# Nanobody substitutions against UPF0102 protein BGP75_09550

The target is UPF0102 protein BGP75_09550 from Oceanospirillales.

Target sequence: MSRQHGNAIEQQALDYLSRQGLKLVTRNFNTKMGEIDLIMQDGKTLVFVEVRYRKSPLFGNSAESVTWRKQKKLTLTAEFFLQRNSQMQNYPCRFDVIACSPGKNTADINWIKNAFQP

Starting nanobody, numbered sequentially: QVQLQESGGGLEQPGGSLRLSCATSGVDFVIIAMGWYRQAPGKQRELVATFPIFNETKYADFVEGRFTISRDNAKNTVYLQMNGLRPEDTAVYYCHARLYLIDLDEDEDYWGQGTQVTVSS

Here is the predicted structure of the unmutated complex.
């Protein structure tokens, strides 16, 4: 997937979540351990979001399935974020997946809340 | 080099209070959990409280609501507020940290040297 296509997909996920009432905290939070695509707030809950894209909806496995290694990397990166943003240290947290697939004008989005537990 | 430094121990009267602190220093790690253990003479080291980032805080049954663990992420410090102290709380209290070492891609456990808490009879 090209960088511009990936950026467009991530923007569509951000727009979708914003329409659902979530507020953006930051995007593309990068560390030596990994990257979190979107960090959002749903009220007082901090939501760490993985955005995934499948070129074919019929080909891919379940979009909510995040491998053990990826779960560990996301968890460690989220912990690093909390340690650098102490004002949020006591917020409830969750990990969501936005699974995107080809659509007519924009991607079809499947929002999976609590995709895994850390 | 990772170091854990406890402080705040001392002598107190029954019913009194102490606040233990444990600061983690060093570079290139992520704190996964911090907590407190204690060891009285002739006894095994036992959990007092643990504060993992994404899981619920856990307290040993003997705490009975008297102790509160808390954390200041900006200072990499965990605290144990000890209220309603009893003579049976007399022990060496050890800070524990479970750290992810970034350059090694490994989880490791670290222990402080301990701080003495003594509650008079």
């Amino acid at each position: 997937m090209s960088r511009q296509h990936g950026n467009a997909i991530e923007q569509q996920a951000l727009d979708y979540l914003s329409r659902q009432g979530l507020k953006l905290v930051t995007r593309n939070f990068n560390t030596k351990m990994g990257e979190i695509d979107l960090i959002m707030q749903d009220g007082k809950t901090l939501v760490f979001v993985e955005v995934r894209y499948r070129k074919s909806p019929l080909f891919g496995n379940s979009a909510e399935s995040v491998t053990w290694r990826k779960q560990k990397k996301l968890t460690l990166t989220a912990e690093f974020f909390l340690q650098r943003n102490s004002q949020m240290q006591n917020y409830p947290c969750r990990f969501d997946v936005i699974a995107c697939s080809p659509g007519k004008n924009t991607a079809d989005i499947n929002w999976i809340k609590n995709a895994f537990q850390p | 080099q990772v170091q854990l430094q406890e402080s705040g121990g001392g002598l107190e009267q029954p019913g009194g209070s102490l606040r233990l602190s444990c600061a983690t220093s060093g570079v290139d790690f992520v704190i996964i959990a911090m907590g407190w253990y204690r060891q009285a003479p002739g006894k095994q080291r036992e959990l007092v409280a643990t504060f993992p980032i994404f899981n619920e805080t856990k307290y040993a049954d003997f705490v009975e609501g008297r102790f509160t663990i808390s954390r200041d992420n900006a200072k990499n410090t965990v605290y144990l507020q000890m209220n309603g102290l009893r003579p049976e709380d007399t022990a060496v209290y050890y800070c524990h940290a479970r750290l992810y070492l970034i350059d090694l891609d490994e989880d490791e456990d670290y222990w402080g040297q301990g701080t003495q808490v003594t509650v008079s009879s």

All structures are computer-generated models, and every effect on binding is predicted from them rather than measured.

## Round 1: Ile32→Pro

Introduced into this binder, Ile32→Pro is a large predicted setback. Ile32, in CDR1, rests against Leu76 on a target helix, whereas the variant has no reliable modelled placement. Proline lacks a backbone NH and restricts the chain, which may distort the loop. The starting sequence remains the working design.

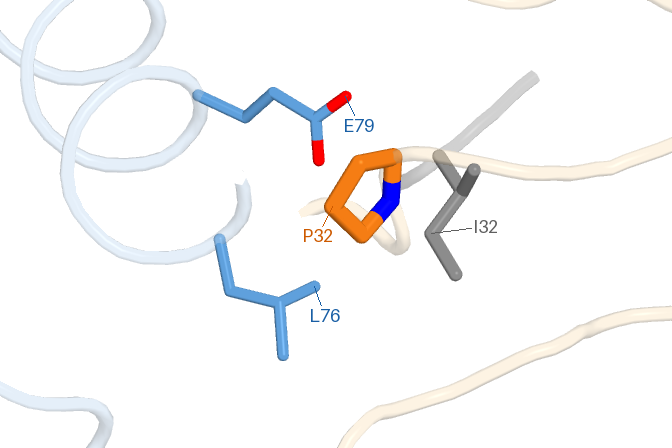
Ile32→Pro beside target Leu76 and Glu79, with the old side chain gray, the new one orange and target residues blue. Dashes in these pictures mark polar contacts in a single prediction; the text follows the consensus of the predictions, so the two can differ.

## Round 2: Ile32→Trp

Ile32→Trp is a large loss for predicted binding. The complex again cannot be modelled with confidence, plausibly because the indole is too bulky for the space beside target Leu76. Ile32 stays.

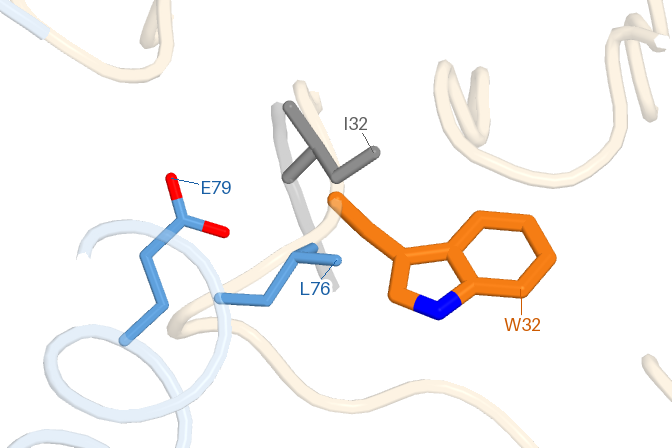
Ile32→Trp, laid onto the earlier design's pose, with target Leu76 and Glu79.

## Round 3: Thr57→Lys + Tyr100→His

Thr57→Lys + Tyr100→His strengthens predicted binding. Position 57, in CDR2, has no persistent target contact with either residue, while His100, in CDR3, keeps tyrosine's contacts with target Met33 and Leu76. Binder Asp103 replaces Asp28 as the salt-bridge partner of target Lys32, and binder Phe54 reaches target Phe48. Neither substitution can be credited alone, and both enter the working design.

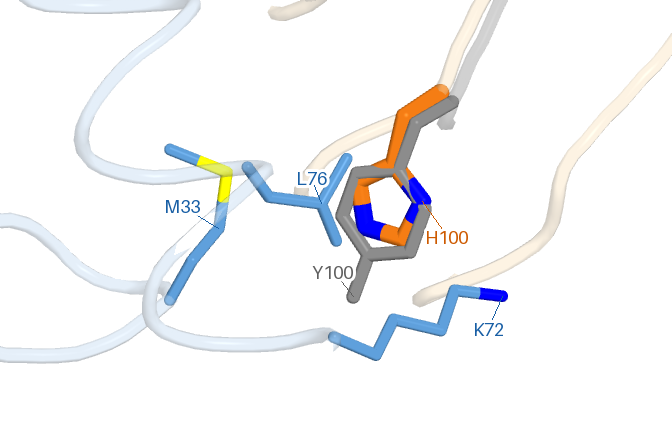
Tyr100→His with target Met33, Lys72 and Leu76.

## Round 4: Ile31→Lys + Asp107→Gln

Introduced together, Ile31→Lys + Asp107→Gln is a major setback for predicted binding. Beforehand, Ile31 in CDR1 touches target Gln83 and hydrogen-bonds to it through the binder backbone, while Asp107 in CDR3 pairs with target Lys72. The variant yields no dependable complex. Glutamine cannot form that salt bridge, and lysine brings charge to a nonpolar position, so either could be responsible. Both are discarded.

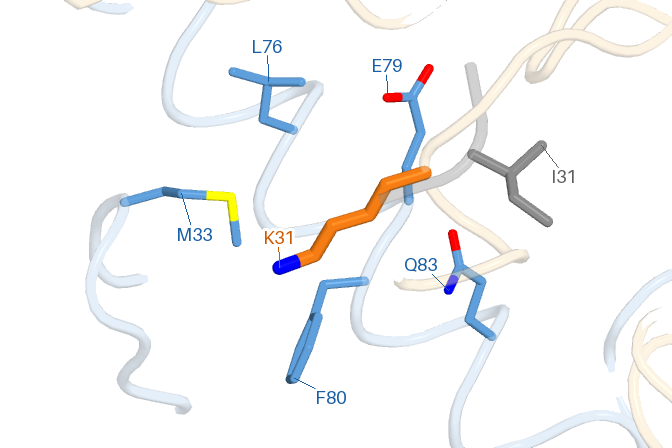
Ile31→Lys, laid onto the earlier design's pose, with target residues including Glu79, Phe80 and Gln83.

## Round 5: Ile102→Tyr

Ile102→Tyr is a loss for predicted binding. Both residues at this CDR3 position contact target Lys32, Met33 and Phe80. However, the neighboring Asp103 loses its salt bridge to target Lys32, and binder Ile31 loses its packing with target Gln83. The larger ring may displace its surroundings, and Ile102 is retained.

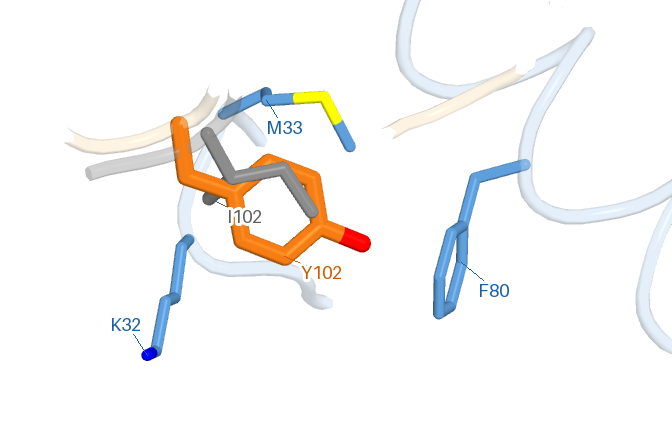
Ile102→Tyr with target Lys32, Met33 and Phe80.

## Round 6: His100→Trp

His100→Trp weakens predicted binding. Tryptophan keeps the contacts with target Met33 and Leu76 and extends to Lys72, but that lysine no longer pairs with binder Asp107. Binder Phe54 also loses touch with target Phe48. The added bulk appears to cost a useful charge pair, so His100 stays.

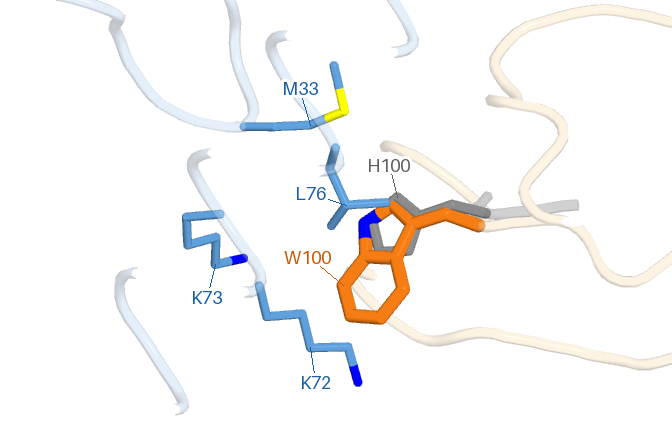
His100→Trp with target Met33, Lys72, Lys73 and Leu76.

## Round 7: Phe54→Leu

In this binder, Phe54→Leu is a predicted improvement. This CDR2 residue occupies a largely hydrophobic target pocket formed by helical Thr75, Ala78, Glu79 and Leu82, strand residues Cys93 and Phe95, and Pro118. Leucine keeps these contacts and gives up Phe48.

Binder Ile53 now reaches target Leu82, and framework Arg71 adds a hydrogen bond to the backbone of target Gln89, although Ile102 leaves target Met33. The smaller side chain may let the binder seat more closely. Leu54 joins the working design.

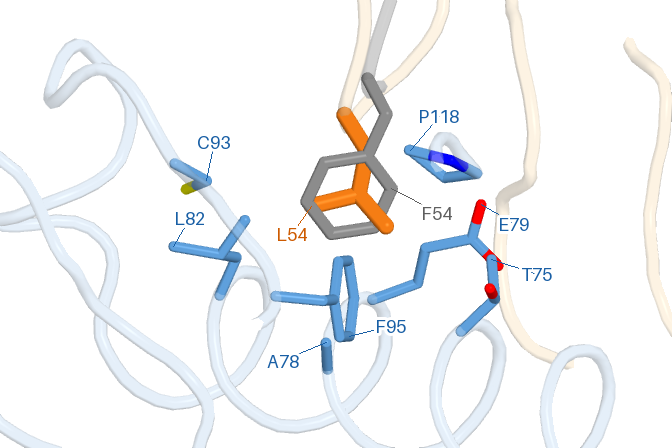
Phe54→Leu among target residues including Ala78, Leu82, Cys93 and Phe95.

## Round 8: Val30→Ile + Ile32→Leu

Val30→Ile + Ile32→Leu is a large predicted loss. In the working design, Val30 lies against target Met33, Glu79 and Phe80, and Ile32 against Leu76 and Glu79. The variant's placement is uncertain. Both changes preserve hydrophobicity, suggesting that shape matters in CDR1, but their effects cannot be separated. Neither is kept.

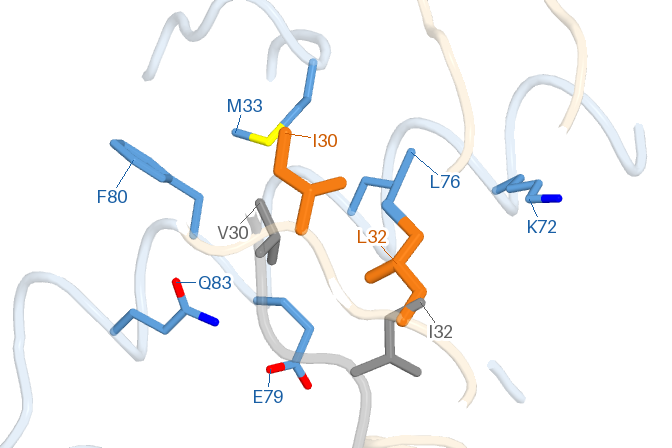
Val30→Ile + Ile32→Leu with target residues including Met33, Leu76, Glu79 and Phe80.

## Round 9: Leu54→Tyr

Leu54→Tyr greatly weakens predicted binding. Tyrosine loses target Ala78 and Phe95, binder Ile53 separates from target Leu82, and Arg71's hydrogen bonds to target Gln89 disappear. A new bond from binder Asn73 to Gln89 does not compensate. Since phenylalanine is accommodated here, the hydroxyl's polarity or extra length is the likely problem. Leu54 remains.

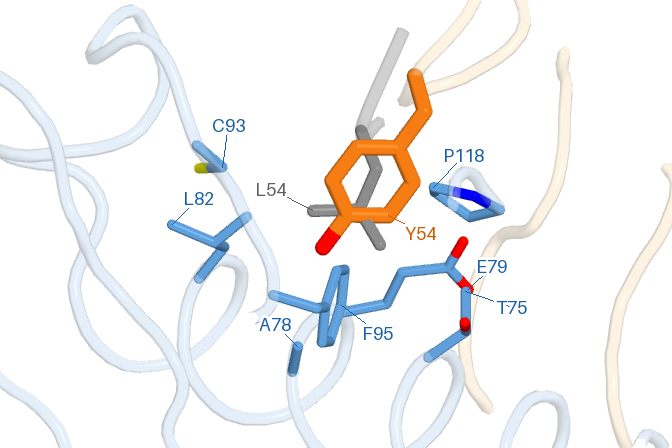
Leu54→Tyr among target residues including Ala78, Leu82, Cys93 and Phe95.

## Round 10: His100→Ile

Placed in this binder, His100→Ile is a large setback for predicted binding. Histidine's contacts with target Met33 and Leu76 give way to an unreliable model. Histidine, tyrosine and tryptophan all preserve those contacts, so a flat ring may fit better than a branched aliphatic group. The substitution is dropped.

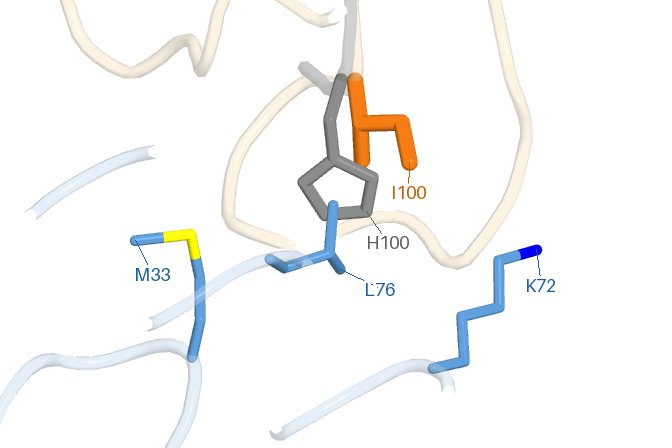
His100→Ile with target Met33, Lys72 and Leu76.

## Round 11: Asn55→Gln

Asn55→Gln is predicted to be roughly binding-neutral. Asn55, in CDR2, only grazes target Pro118, whereas the longer glutamine hydrogen-bonds to its backbone. A bond at the end of the target chain may be too exposed to add much. The working design keeps Asn55.

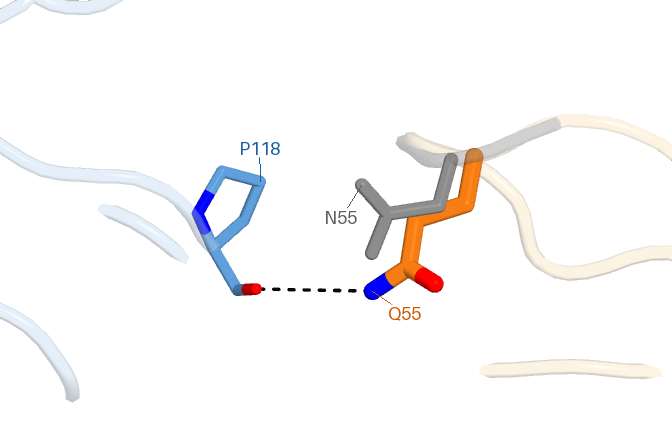
Asn55→Gln with target Pro118.

## Round 12: Ile31→Phe + His100→Tyr

Ile31→Phe + His100→Tyr sharply weakens predicted binding. Phe31 preserves the interactions with target Gln83, and Tyr100 those with Met33 and Leu76. Elsewhere, binder Ile32 loses target Leu76 and binder Ile53 loses target Leu82. This suggests a looser fit along the helix, without showing which substitution causes it. Neither is carried forward.

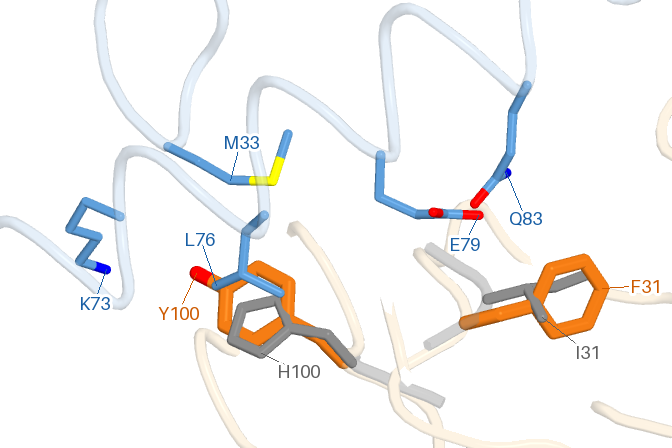
Ile31→Phe + His100→Tyr with target residues including Met33, Leu76 and Gln83.

## Round 13: Ile32→Glu

Introduced into this binder, Ile32→Glu is an approximately neutral change for predicted binding. Glutamate maintains contact with target Leu76 and Glu79 and forms a salt bridge to Lys72. Its charge also sits close to that of Glu79, so attraction and repulsion may cancel. Ile32 is retained.

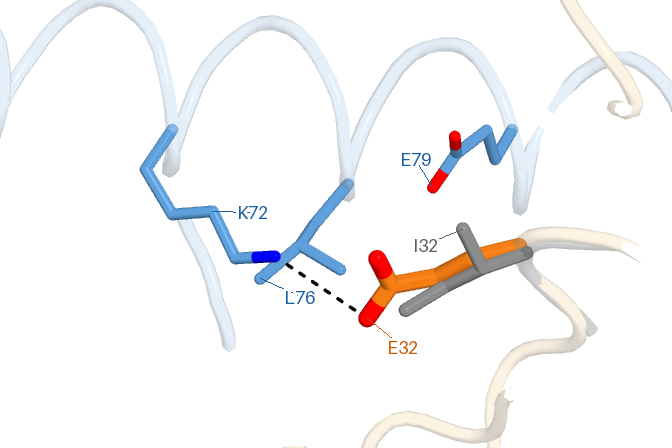
Ile32→Glu with target Lys72, Leu76 and Glu79.

## Round 14: Leu54→His

Leu54→His is a large loss for predicted binding. Where leucine fills the target pocket around Leu82, Cys93 and Phe95, histidine gives no trustworthy binding arrangement. Together with the tyrosine result, this suggests that the pocket tolerates polar groups poorly. Leu54 stays.

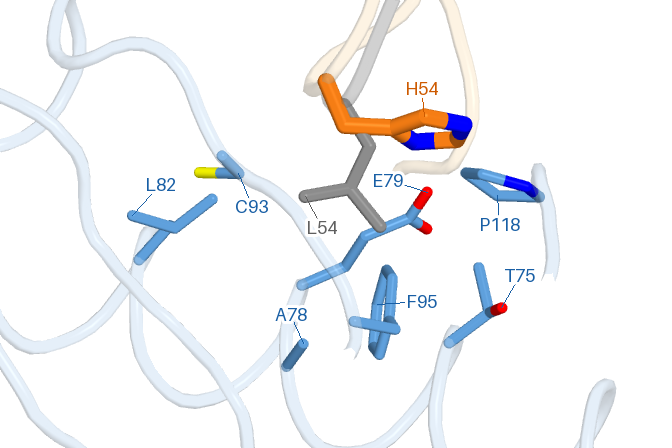
Leu54→His among target residues including Ala78, Leu82, Cys93 and Phe95.

## Round 15: Asn55→Gly + His100→Tyr

Asn55→Gly + His100→Tyr leaves predicted binding essentially unchanged. Gly55 has no lasting target contact, and Tyr100 meets target Met33 and Leu76 as histidine does. Binder Ile102 regains target Met33, while Leu54 loses target Thr75 and Ala78. The tolerance of Tyr100 here points toward Phe31 as the liability in round 12, although Gly55 could be masking a cost. The working design is unchanged.

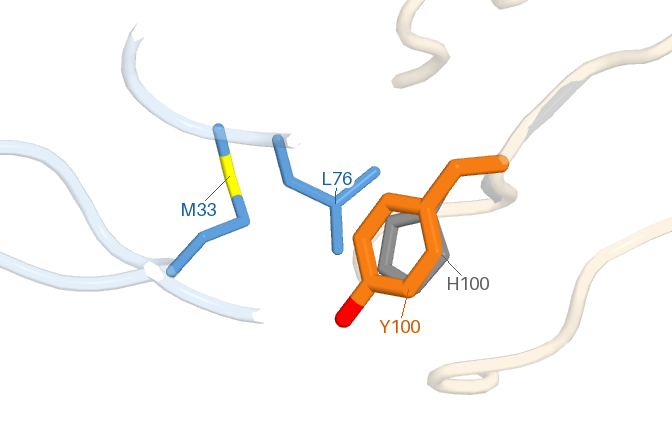
His100→Tyr with target Met33 and Leu76.

## Round 16: Ile53→Met

In this binder, Ile53→Met is a predicted improvement. The longer, flexible CDR2 side chain keeps target Glu79 and Leu82 and also reaches Gln83. Binder Phe29 gains a backbone hydrogen bond to that glutamine, while framework Asn73 bonds to the backbone of target Leu82 and touches Ser86. His100 loses target Met33. Methionine seems to settle the binder against this end of the helix, and it is adopted.

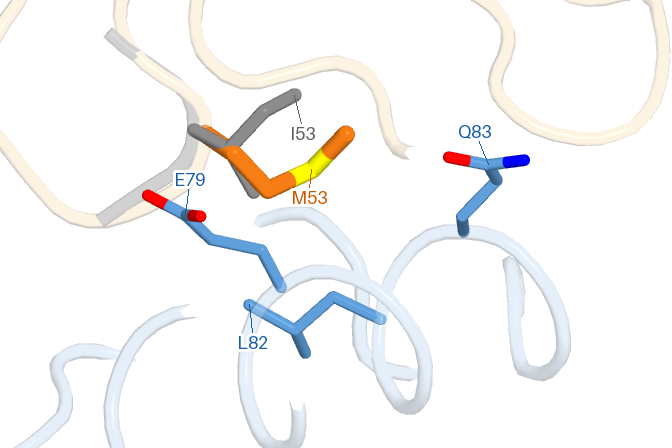
Ile53→Met with target Glu79, Leu82 and Gln83.

## The final design and what the target favors

The best design carries Ile53→Met + Phe54→Leu + Thr57→Lys + Tyr100→His. It is predicted to bind far better than the starting nanobody, with a confidently modelled interface.

Final sequence: QVQLQESGGGLEQPGGSLRLSCATSGVDFVIIAMGWYRQAPGKQRELVATFPMLNEKKYADFVEGRFTISRDNAKNTVYLQMNGLRPEDTAVYYCHARLHLIDLDEDEDYWGQGTQVTVSS

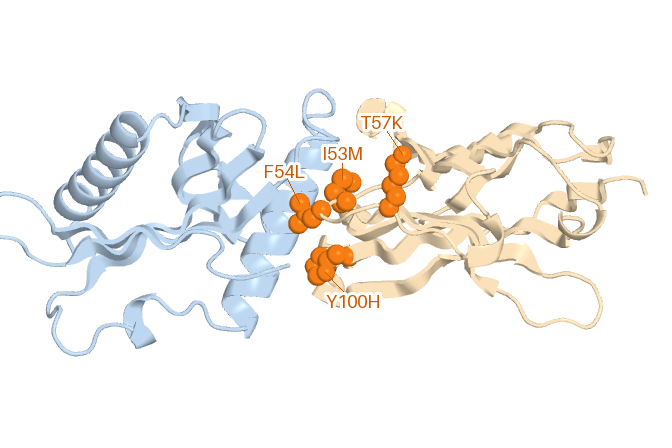
The final complex, with the target pale blue, the binder pale orange and side chains that differ from the start as orange spheres.

The predictions favor nonpolar side chains of moderate size along the target helix spanning Lys72 to Gln83. Binder position 54 anchors the interface in the pocket beside target Leu82, Cys93 and Phe95, preferring leucine to phenylalanine, and flexible methionine suits position 53. In CDR1, Val30, Ile31 and Ile32 are the safest choices, though glutamate is tolerated at 32. In CDR3, the models favor a modest ring such as histidine at 100, against target Leu76, and isoleucine over tyrosine at 102.

Polar contacts surround this core in the best model. Binder Asp103 and Asp107 pair with target Lys32 and Lys72, the CDR1 backbone bonds to target Gln83, and framework Arg71 and Asn73 engage target Gln89. Position 55 appears permissive. The predictions argue against tyrosine or histidine at 54, proline or tryptophan at 32, isoleucine or tryptophan at 100, and added bulk that comes at the expense of either salt bridge.